Student: What is the starting design, and how does it sit?

The target is a large polyvalent protein associated domain-containing protein from Eubacteriales, possibly just one domain: MSDIEEILAALTPKWFDRATVYTGSEGEFRYRFRREKETVSAAVYTRLCYEKAEDVEEREFPRDEQGVESLRQWVAERYQSFLSSNKG

The binder is a nanobody, numbered sequentially along its chain: QVQLVESGGGLVQAGDSLRLSCAASGLTISNALMGWFRQAPGREREFVASIDGYYGSTYGTDSVKGRFAISRDNAKNTMYLQMNSLKPEDTAVYYCAAFTTDEDGYISRYWGQGTQVTVSS

Computed backbone of the complex, before any changes:
């Protein structure tokens, strides 16, 4: 289980209420969560910080149990796609 | 330095109960997302349950549904896993984990050393 898979597995909706922004990385793969009013925005990108990256993919999820499950699945799938693209 | 110390593991029979503890130092669990993971021989480490140290909200996998309960005591800076109706399939090393954020939102993670739970039939 990679670092990102461990964090994703443990997430709860209420954890996003603790801060506005959460950032992390797995090698060159980067992710950012931003708490919105009733949702959380998840962004994935590579190499650069969120503000400078040109490959940002971003999606909003409800801040409830079903939304967090969808967030887990989406970010994990993006990570696997990143790994496949970088196998060379 | 952050330290997580698990205790309460052991050898038990199927159907027995155990309570695991994770004592934290160097971090305050009310500021963390705390979790239990387990690793059986020849398998990858898997998620068991998590608790938000501040709000107390919990999440757990279906495989332990109704049998395991996660809790915490912020005054003792300790997280617990109550394991009931234990099965041989629950045999694993159980790890305590903590996920924290710094002032910029960067996520850090910490692990304990693990405690062995062995359930014989």
């Amino acid at each position: 289980m990679s670092d990102i898979e461990e964090i994703l597995a443990a997430l709860t909706p209420k954890w996003f209420d603790r801060a506005t922004v959460y950032t992390g990385s797995e090698g060159e793969f980067r992710y950012r969560f931003r708490r919105e009013k009733e949702t959380v925005s998840a962004a994935v990108y590579t190499r650069l910080c969120y503000e400078k990256a040109e490959d940002v993919e971003e999606r909003e999820f409800p801040r409830d149990e079903q939304g967090v499950e969808s967030l887990r699945q989406w970010v994990a799938e993006r990570y696997q796609s990143f790994l496949s693209s970088n196998k060379g | 330095q952050v330290q997580l110390v698990e205790s309460g593991g052991g050898l038990v029979q199927a159907g027995d109960s155990l309570r695991l503890s994770c004592a934290a130092s160097g971090l305050t669990i009310s500021n963390a997302l705390m979790g239990w993971f387990r690793q059986a021989p020849g398998r990858e480490r898997e998620f068991v349950a998590s608790i938000d140290g501040y709000y107390g909200s919990t999440y757990g996998t279906d495989s332990v549904k109704g049998r395991f309960a996660i809790s915490r005591d912020n005054a003792k800076n300790t997280m617990y896993l109550q394991m009931n109706s234990l099965k041989p399939e629950d045999t694993a090393v159980y790890y305590c984990a903590a996920f924290t954020t710094d002032e910029d939102g960067y996520i850090s993670r910490y692990w304990g050393q693990g405690t062995q739970v062995t359930v014989s039939s």

Tutor: Every structure and binding outcome here comes from computation, not measurement. The binder's Leu33, Phe47 and Phe99 gather around the target's helical Ala10, while Asp52 and the CDR1 backbone hold the target's Arg18. CDR3 pairs backbone to backbone with the target's strand at Thr23.

Student: What does the first step, Leu33 to Lys in CDR1, do?

Tutor: It gives a far poorer predicted binder. Leucine rests against the target's Ala10, Leu11 and Trp15, whereas with lysine no reliable pose emerges. Burying a charge in that hydrophobic patch is probably costly.

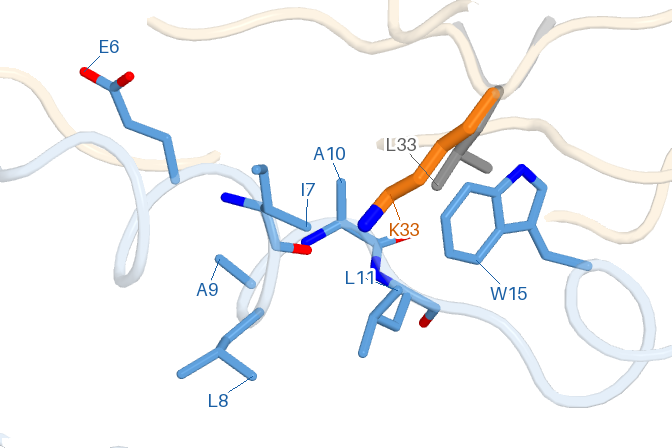
Leu33 to Lys overlaid on the earlier pose, with the old side chain gray, the new orange, and target residues including Ala10, Leu11 and Trp15 blue. Each close-up shows one of several predicted models, with close polar atoms joined by dashes; the text follows the consensus of the predictions, so the two can differ.

Student: And Gly105 to Asp, in CDR3?

Tutor: Predicted binding is about unchanged. Aspartate keeps the backbone hydrogen bond to the target's Thr23 and adds contact with Val21, but the binder's Thr101 leaves the target's Trp15. We retain glycine.

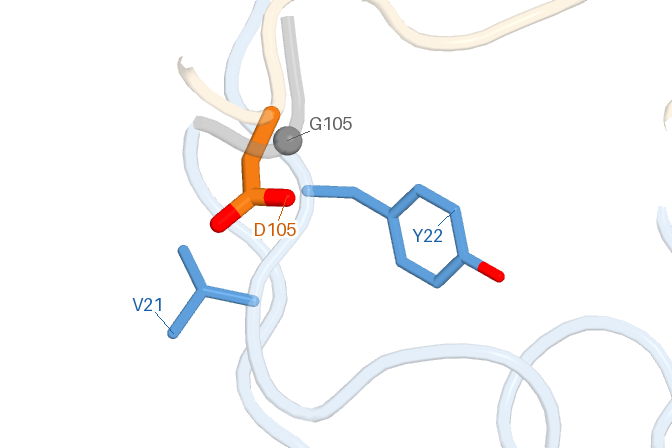
Gly105 to Asp beside the target's Val21 and Tyr22.

Student: What about Leu33 to Met with Tyr55 to Val?

Tutor: Expect a much weaker binder, with no dependable placement. Methionine is hydrophobic but shaped differently from leucine, and valine lacks the CDR2 ring that covers the target's Lys14, Asp17 and Arg18. Either could be responsible.

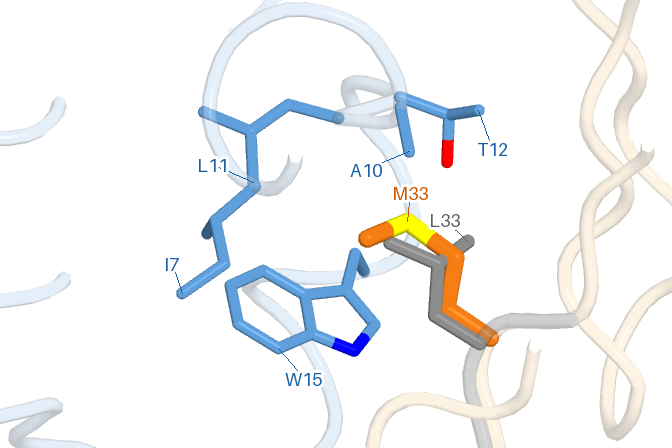
Leu33 to Met near the target's Ala10, Leu11 and Trp15.

Student: Ser50 to Val in CDR2, together with Gly105 to Asp?

Tutor: This is a far poorer predicted binder, and its pose is uncertain. Valine cannot make serine's hydrogen bond to the target's Ala10 backbone. Since Asp105 alone is tolerated, valine is the likelier cause.

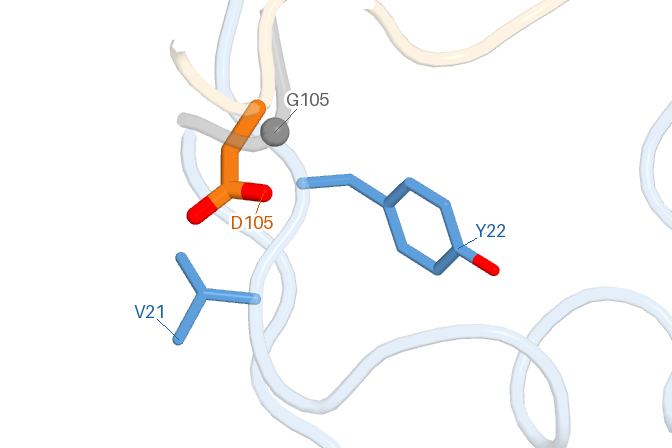
Gly105 to Asp with the target's Val21 and Tyr22.

Student: How does Asp52 to Gln fare in CDR2?

Tutor: It is expected to be a much weaker binder. Aspartate forms a salt bridge with the target's Arg18, which the longer, neutral glutamine cannot. No convincing complex results, suggesting that this charge pair anchors the loop.

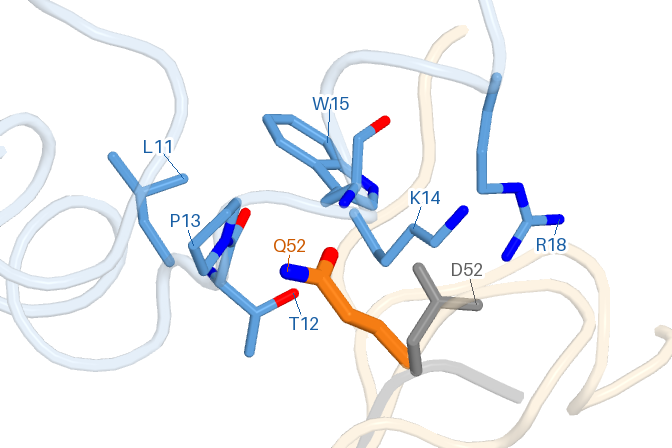
Asp52 to Gln overlaid on the earlier pose, near the target's Lys14, Trp15 and Arg18.

Student: And Tyr59 to Asn, also in CDR2?

Tutor: That makes a better predicted binder and becomes the parent sequence. Tyrosine leans on the target's Arg72, while asparagine instead hydrogen bonds to the backbone of Ala9. The short amide seems well suited to reaching that helix.

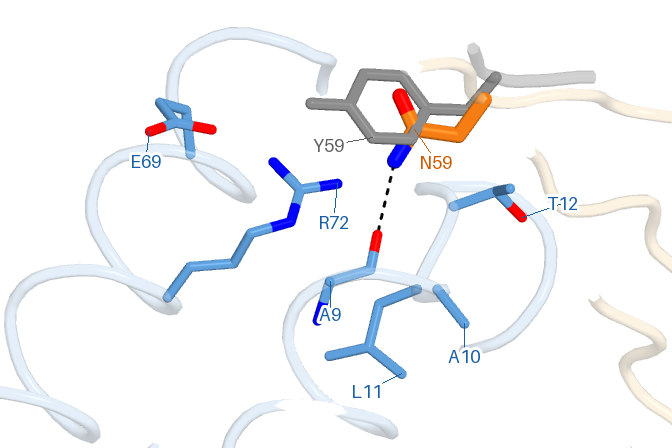
Tyr59 to Asn near the target's Ala9 and Arg72.

Student: What happens with Leu33 to Tyr?

Tutor: The variant is a far poorer predicted binder, without a trustworthy pose. The ring may be too bulky for leucine's place among the target's Ala10, Leu11 and Trp15. With the lysine result, this suggests that both size and polarity matter.

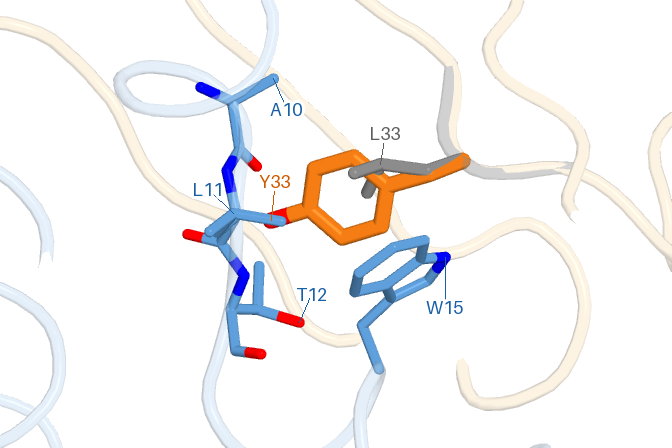
Leu33 to Tyr overlaid on the earlier pose, by the target's Ala10, Leu11 and Trp15.

Student: Suppose we combine Asp52 to Ser and Gly105 to Asn?

Tutor: We expect a much weaker binder, and no pose is credible. Serine, like glutamine, lacks the charge to pair with the target's Arg18. That could suffice, though asparagine's effect at the strand pairing isn't isolated.

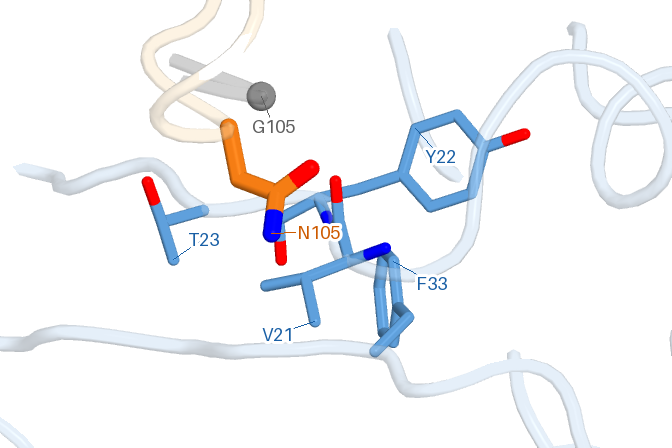
Gly105 to Asn overlaid on the earlier pose, beside the target's Val21, Tyr22 and Thr23.

Student: And Gly105 to Asp alone, now that the parent sequence has Asn59?

Tutor: Here it is a poorer predicted binder, so glycine stays. Aspartate again keeps the bond to the target's Thr23 and touches Val21. The binder's Thr101 loses the target's Trp15, while its Ile107 gains Tyr22. These contacts don't explain why the outcome differs this time.

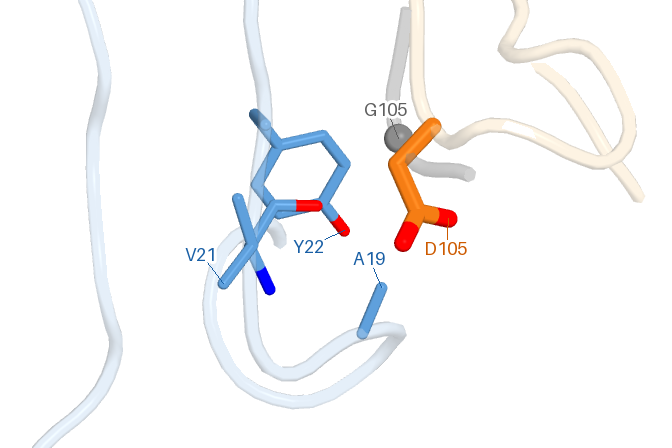
Gly105 to Asp near the target's Ala19, Val21 and Tyr22.

Student: What about Leu33 to Asp plus Tyr55 to Glu?

Tutor: The pair is expected to be a far weaker binder, with no settled pose. One acid faces the target's hydrophobic patch, and the other replaces a ring lying against its Lys14 and Asp17. Both are plausible liabilities.

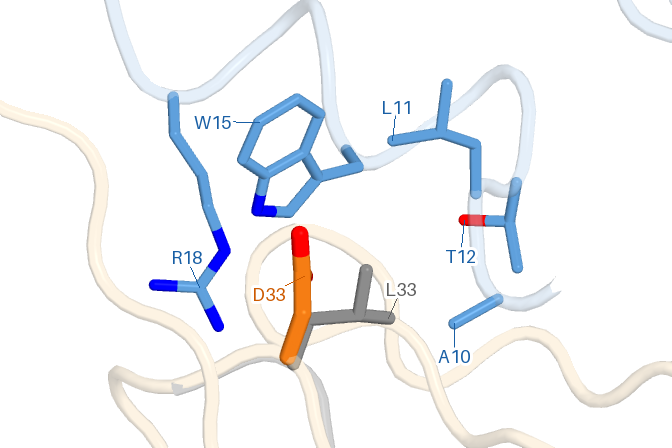
Leu33 to Asp overlaid on the earlier pose, near the target's Leu11, Trp15 and Arg18.

Student: How about Arg109 to Thr, in CDR3?

Tutor: This is a better predicted binder, and we carry it forward. Arginine forms salt bridges with the target's Asp3 and Glu26, while threonine simply rests against Asp3. The binder's Ile107 gains the target's Tyr22, but its Glu44, Thr101 and Tyr106 each lose a contact. The gain has no obvious explanation, though exposed salt bridges often contribute little.

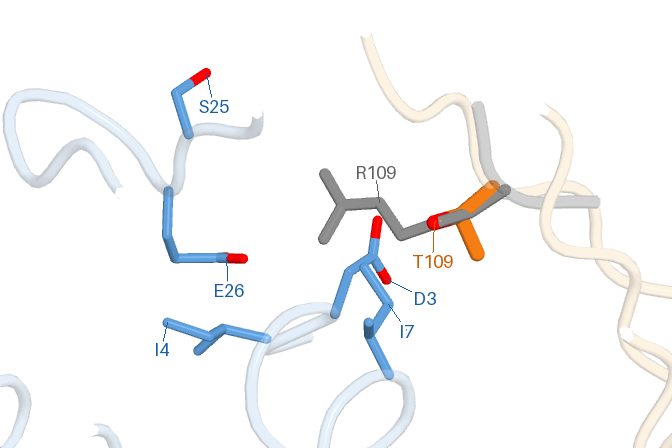
Arg109 to Thr near the target's Asp3, Ile7 and Glu26.

Student: Ser50 to Tyr with Ser57 to Asp, both in CDR2?

Tutor: They make a much poorer predicted binder, which cannot be placed reliably. Tyrosine may crowd the target's Ala10, where serine fits closely. Aspartate might suit the target's Lys14, which Ser57 touches, but this step can't separate the two effects.

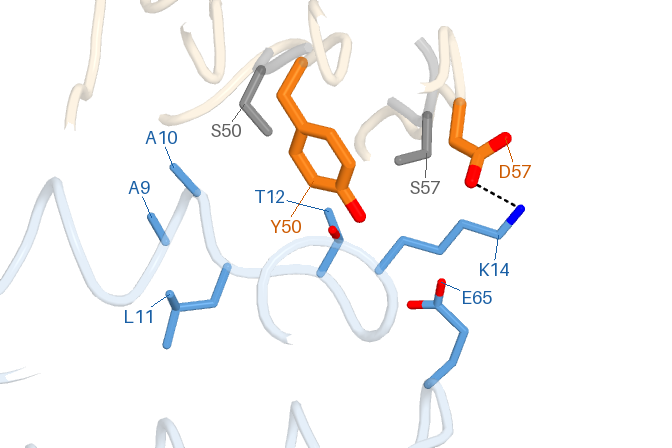
Ser50 to Tyr and Ser57 to Asp near the target's Ala10, Thr12 and Lys14.

Student: What does Tyr55 to Trp do?

Tutor: It is neither a better nor a poorer predicted binder, so tyrosine stays. Tryptophan still covers the target's Lys14, Asp17 and Arg18, adding a hydrogen bond to the Lys14 backbone. The binder's Tyr106 gains the target's Thr23, but its Ala32 loses the bond to Arg18. Either ring appears to serve.

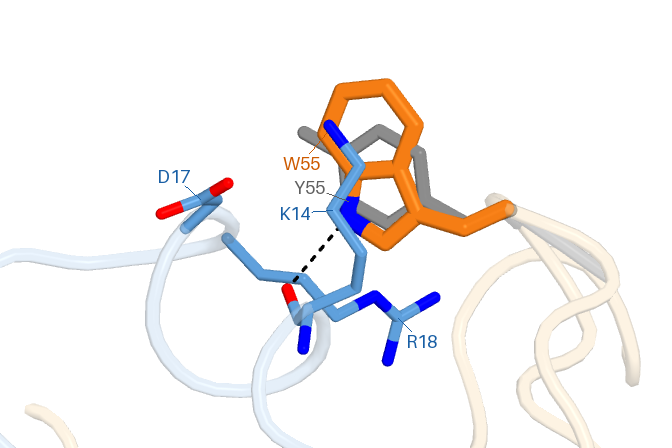
Tyr55 to Trp against the target's Lys14, Asp17 and Arg18.

Student: And Thr101 to Asp with Tyr106 to Phe, in CDR3?

Tutor: Expected binding stays about level, and the parent sequence stands. Aspartate meets the target's Tyr22 as threonine does. Phenylalanine gives up tyrosine's contact with the target's Gly24 and hydrogen bond to Ser25, only grazing Thr23. Those contacts seem dispensable, unless aspartate compensates.

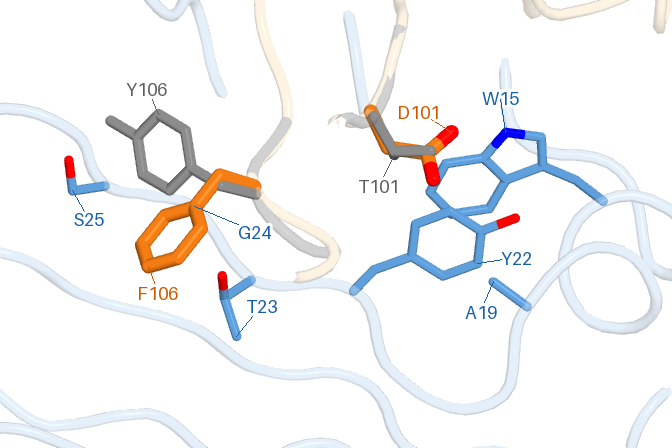
Thr101 to Asp and Tyr106 to Phe along the target's Tyr22 to Ser25.

Student: What about Ser50 to Trp?

Tutor: That is expected to be a far weaker binder, with no believable pose. Like valine and tyrosine, tryptophan is bulkier than serine, so the site probably needs a small side chain that can bond to the target's Ala10 backbone.

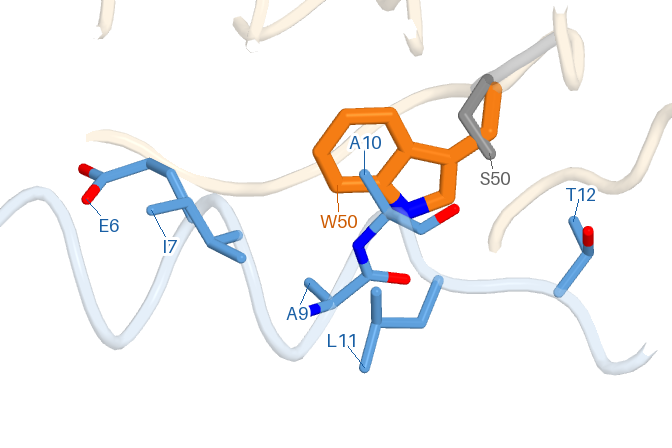
Ser50 to Trp overlaid on the earlier pose, by the target's Ala9, Ala10 and Leu11.

Student: And Phe99 to Gly, in CDR3?

Tutor: It yields a much poorer predicted binder. The ring spans the target's Glu6, Ile7 and Ala10, whereas glycine scarcely reaches Ile7. The binder's Thr109 gains a hydrogen bond to the target's Asp3 and contact with Ile7, which apparently cannot replace the lost packing.

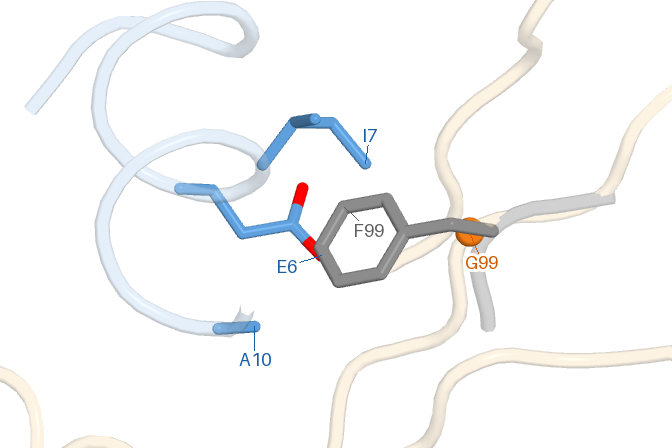
Phe99 to Gly by the target's Glu6, Ile7 and Ala10.

Student: How does Tyr55 to Asp turn out?

Tutor: Expect a far weaker binder. Aspartate hardly meets the target's Lys14 and abandons Asp17 and Arg18. The binder's Ala32 also loses its bond to Arg18, though its Thr101 and Tyr106 gain contacts. Tryptophan loses that same bond without harm, so the missing ring, or repulsion from Asp17, is the likelier problem.

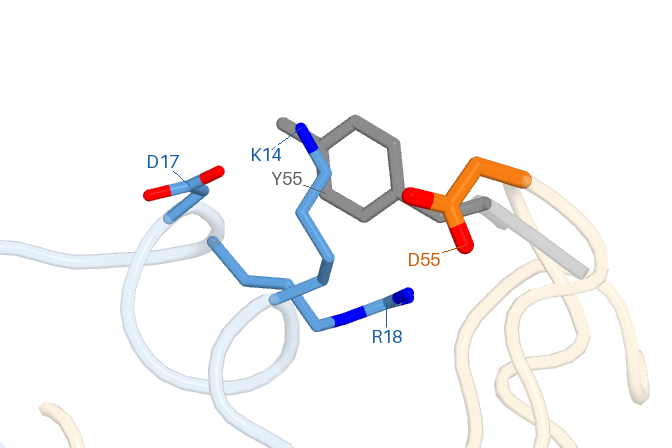
Tyr55 to Asp near the target's Lys14, Asp17 and Arg18.

Student: And Ser30 to Gly in CDR1, with Thr100 to Asp in CDR3?

Tutor: Together they give a better predicted binder, the new parent sequence. Position 30 loses its backbone hydrogen bond to the target's Arg18, while the binder's Tyr54 comes to lie against that arginine. Position 100 makes no consistent target contact before or after. The loops may settle differently, but neither substitution can take sole credit.

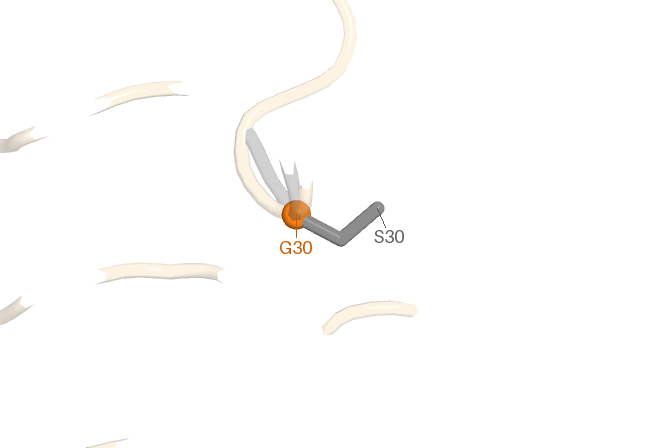
Ser30 to Gly, with no target residue close enough to be drawn.

Student: Which design is best overall?

Tutor: That one, carrying Ser30 to Gly, Tyr59 to Asn, Thr100 to Asp and Arg109 to Thr. It is a far better predicted binder than the start, with a confidently modelled interface.

Its sequence is: QVQLVESGGGLVQAGDSLRLSCAASGLTIGNALMGWFRQAPGREREFVASIDGYYGSTNGTDSVKGRFAISRDNAKNTMYLQMNSLKPEDTAVYYCAAFDTDEDGYISTYWGQGTQVTVSS

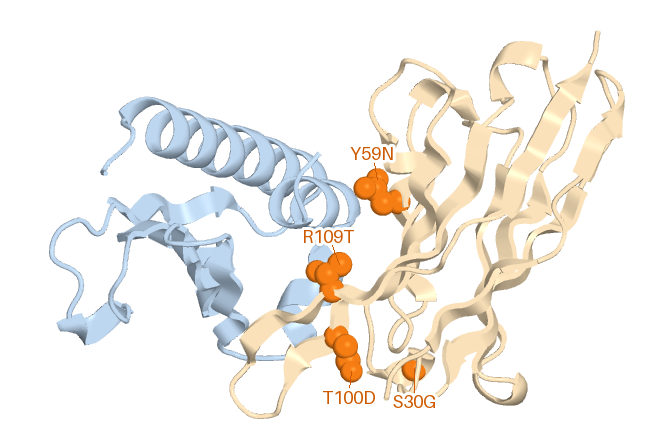
The final complex, target pale blue and binder pale orange, with side chains that differ from the start as orange spheres.

Student: So what does this target want from a binder?

Tutor: The predictions favor close hydrophobic packing around the target's Ile7, Ala10, Leu11 and Trp15, supplied by the binder's Leu33 and Phe99. They favor small polar side chains, Ser50 and Asn59, bonding to the target's helix backbone, Asp52 pairing with its Arg18, and an aromatic ring at binder position 55. CDR3 keeps its backbone pairing with the target's Thr23, and threonine is preferred to arginine at 109. In the binder, they argue against charge or extra bulk at 33, large residues at 50, neutralizing 52, stripping the rings from 55 or 99, and aspartate at 105, which is neutral at best.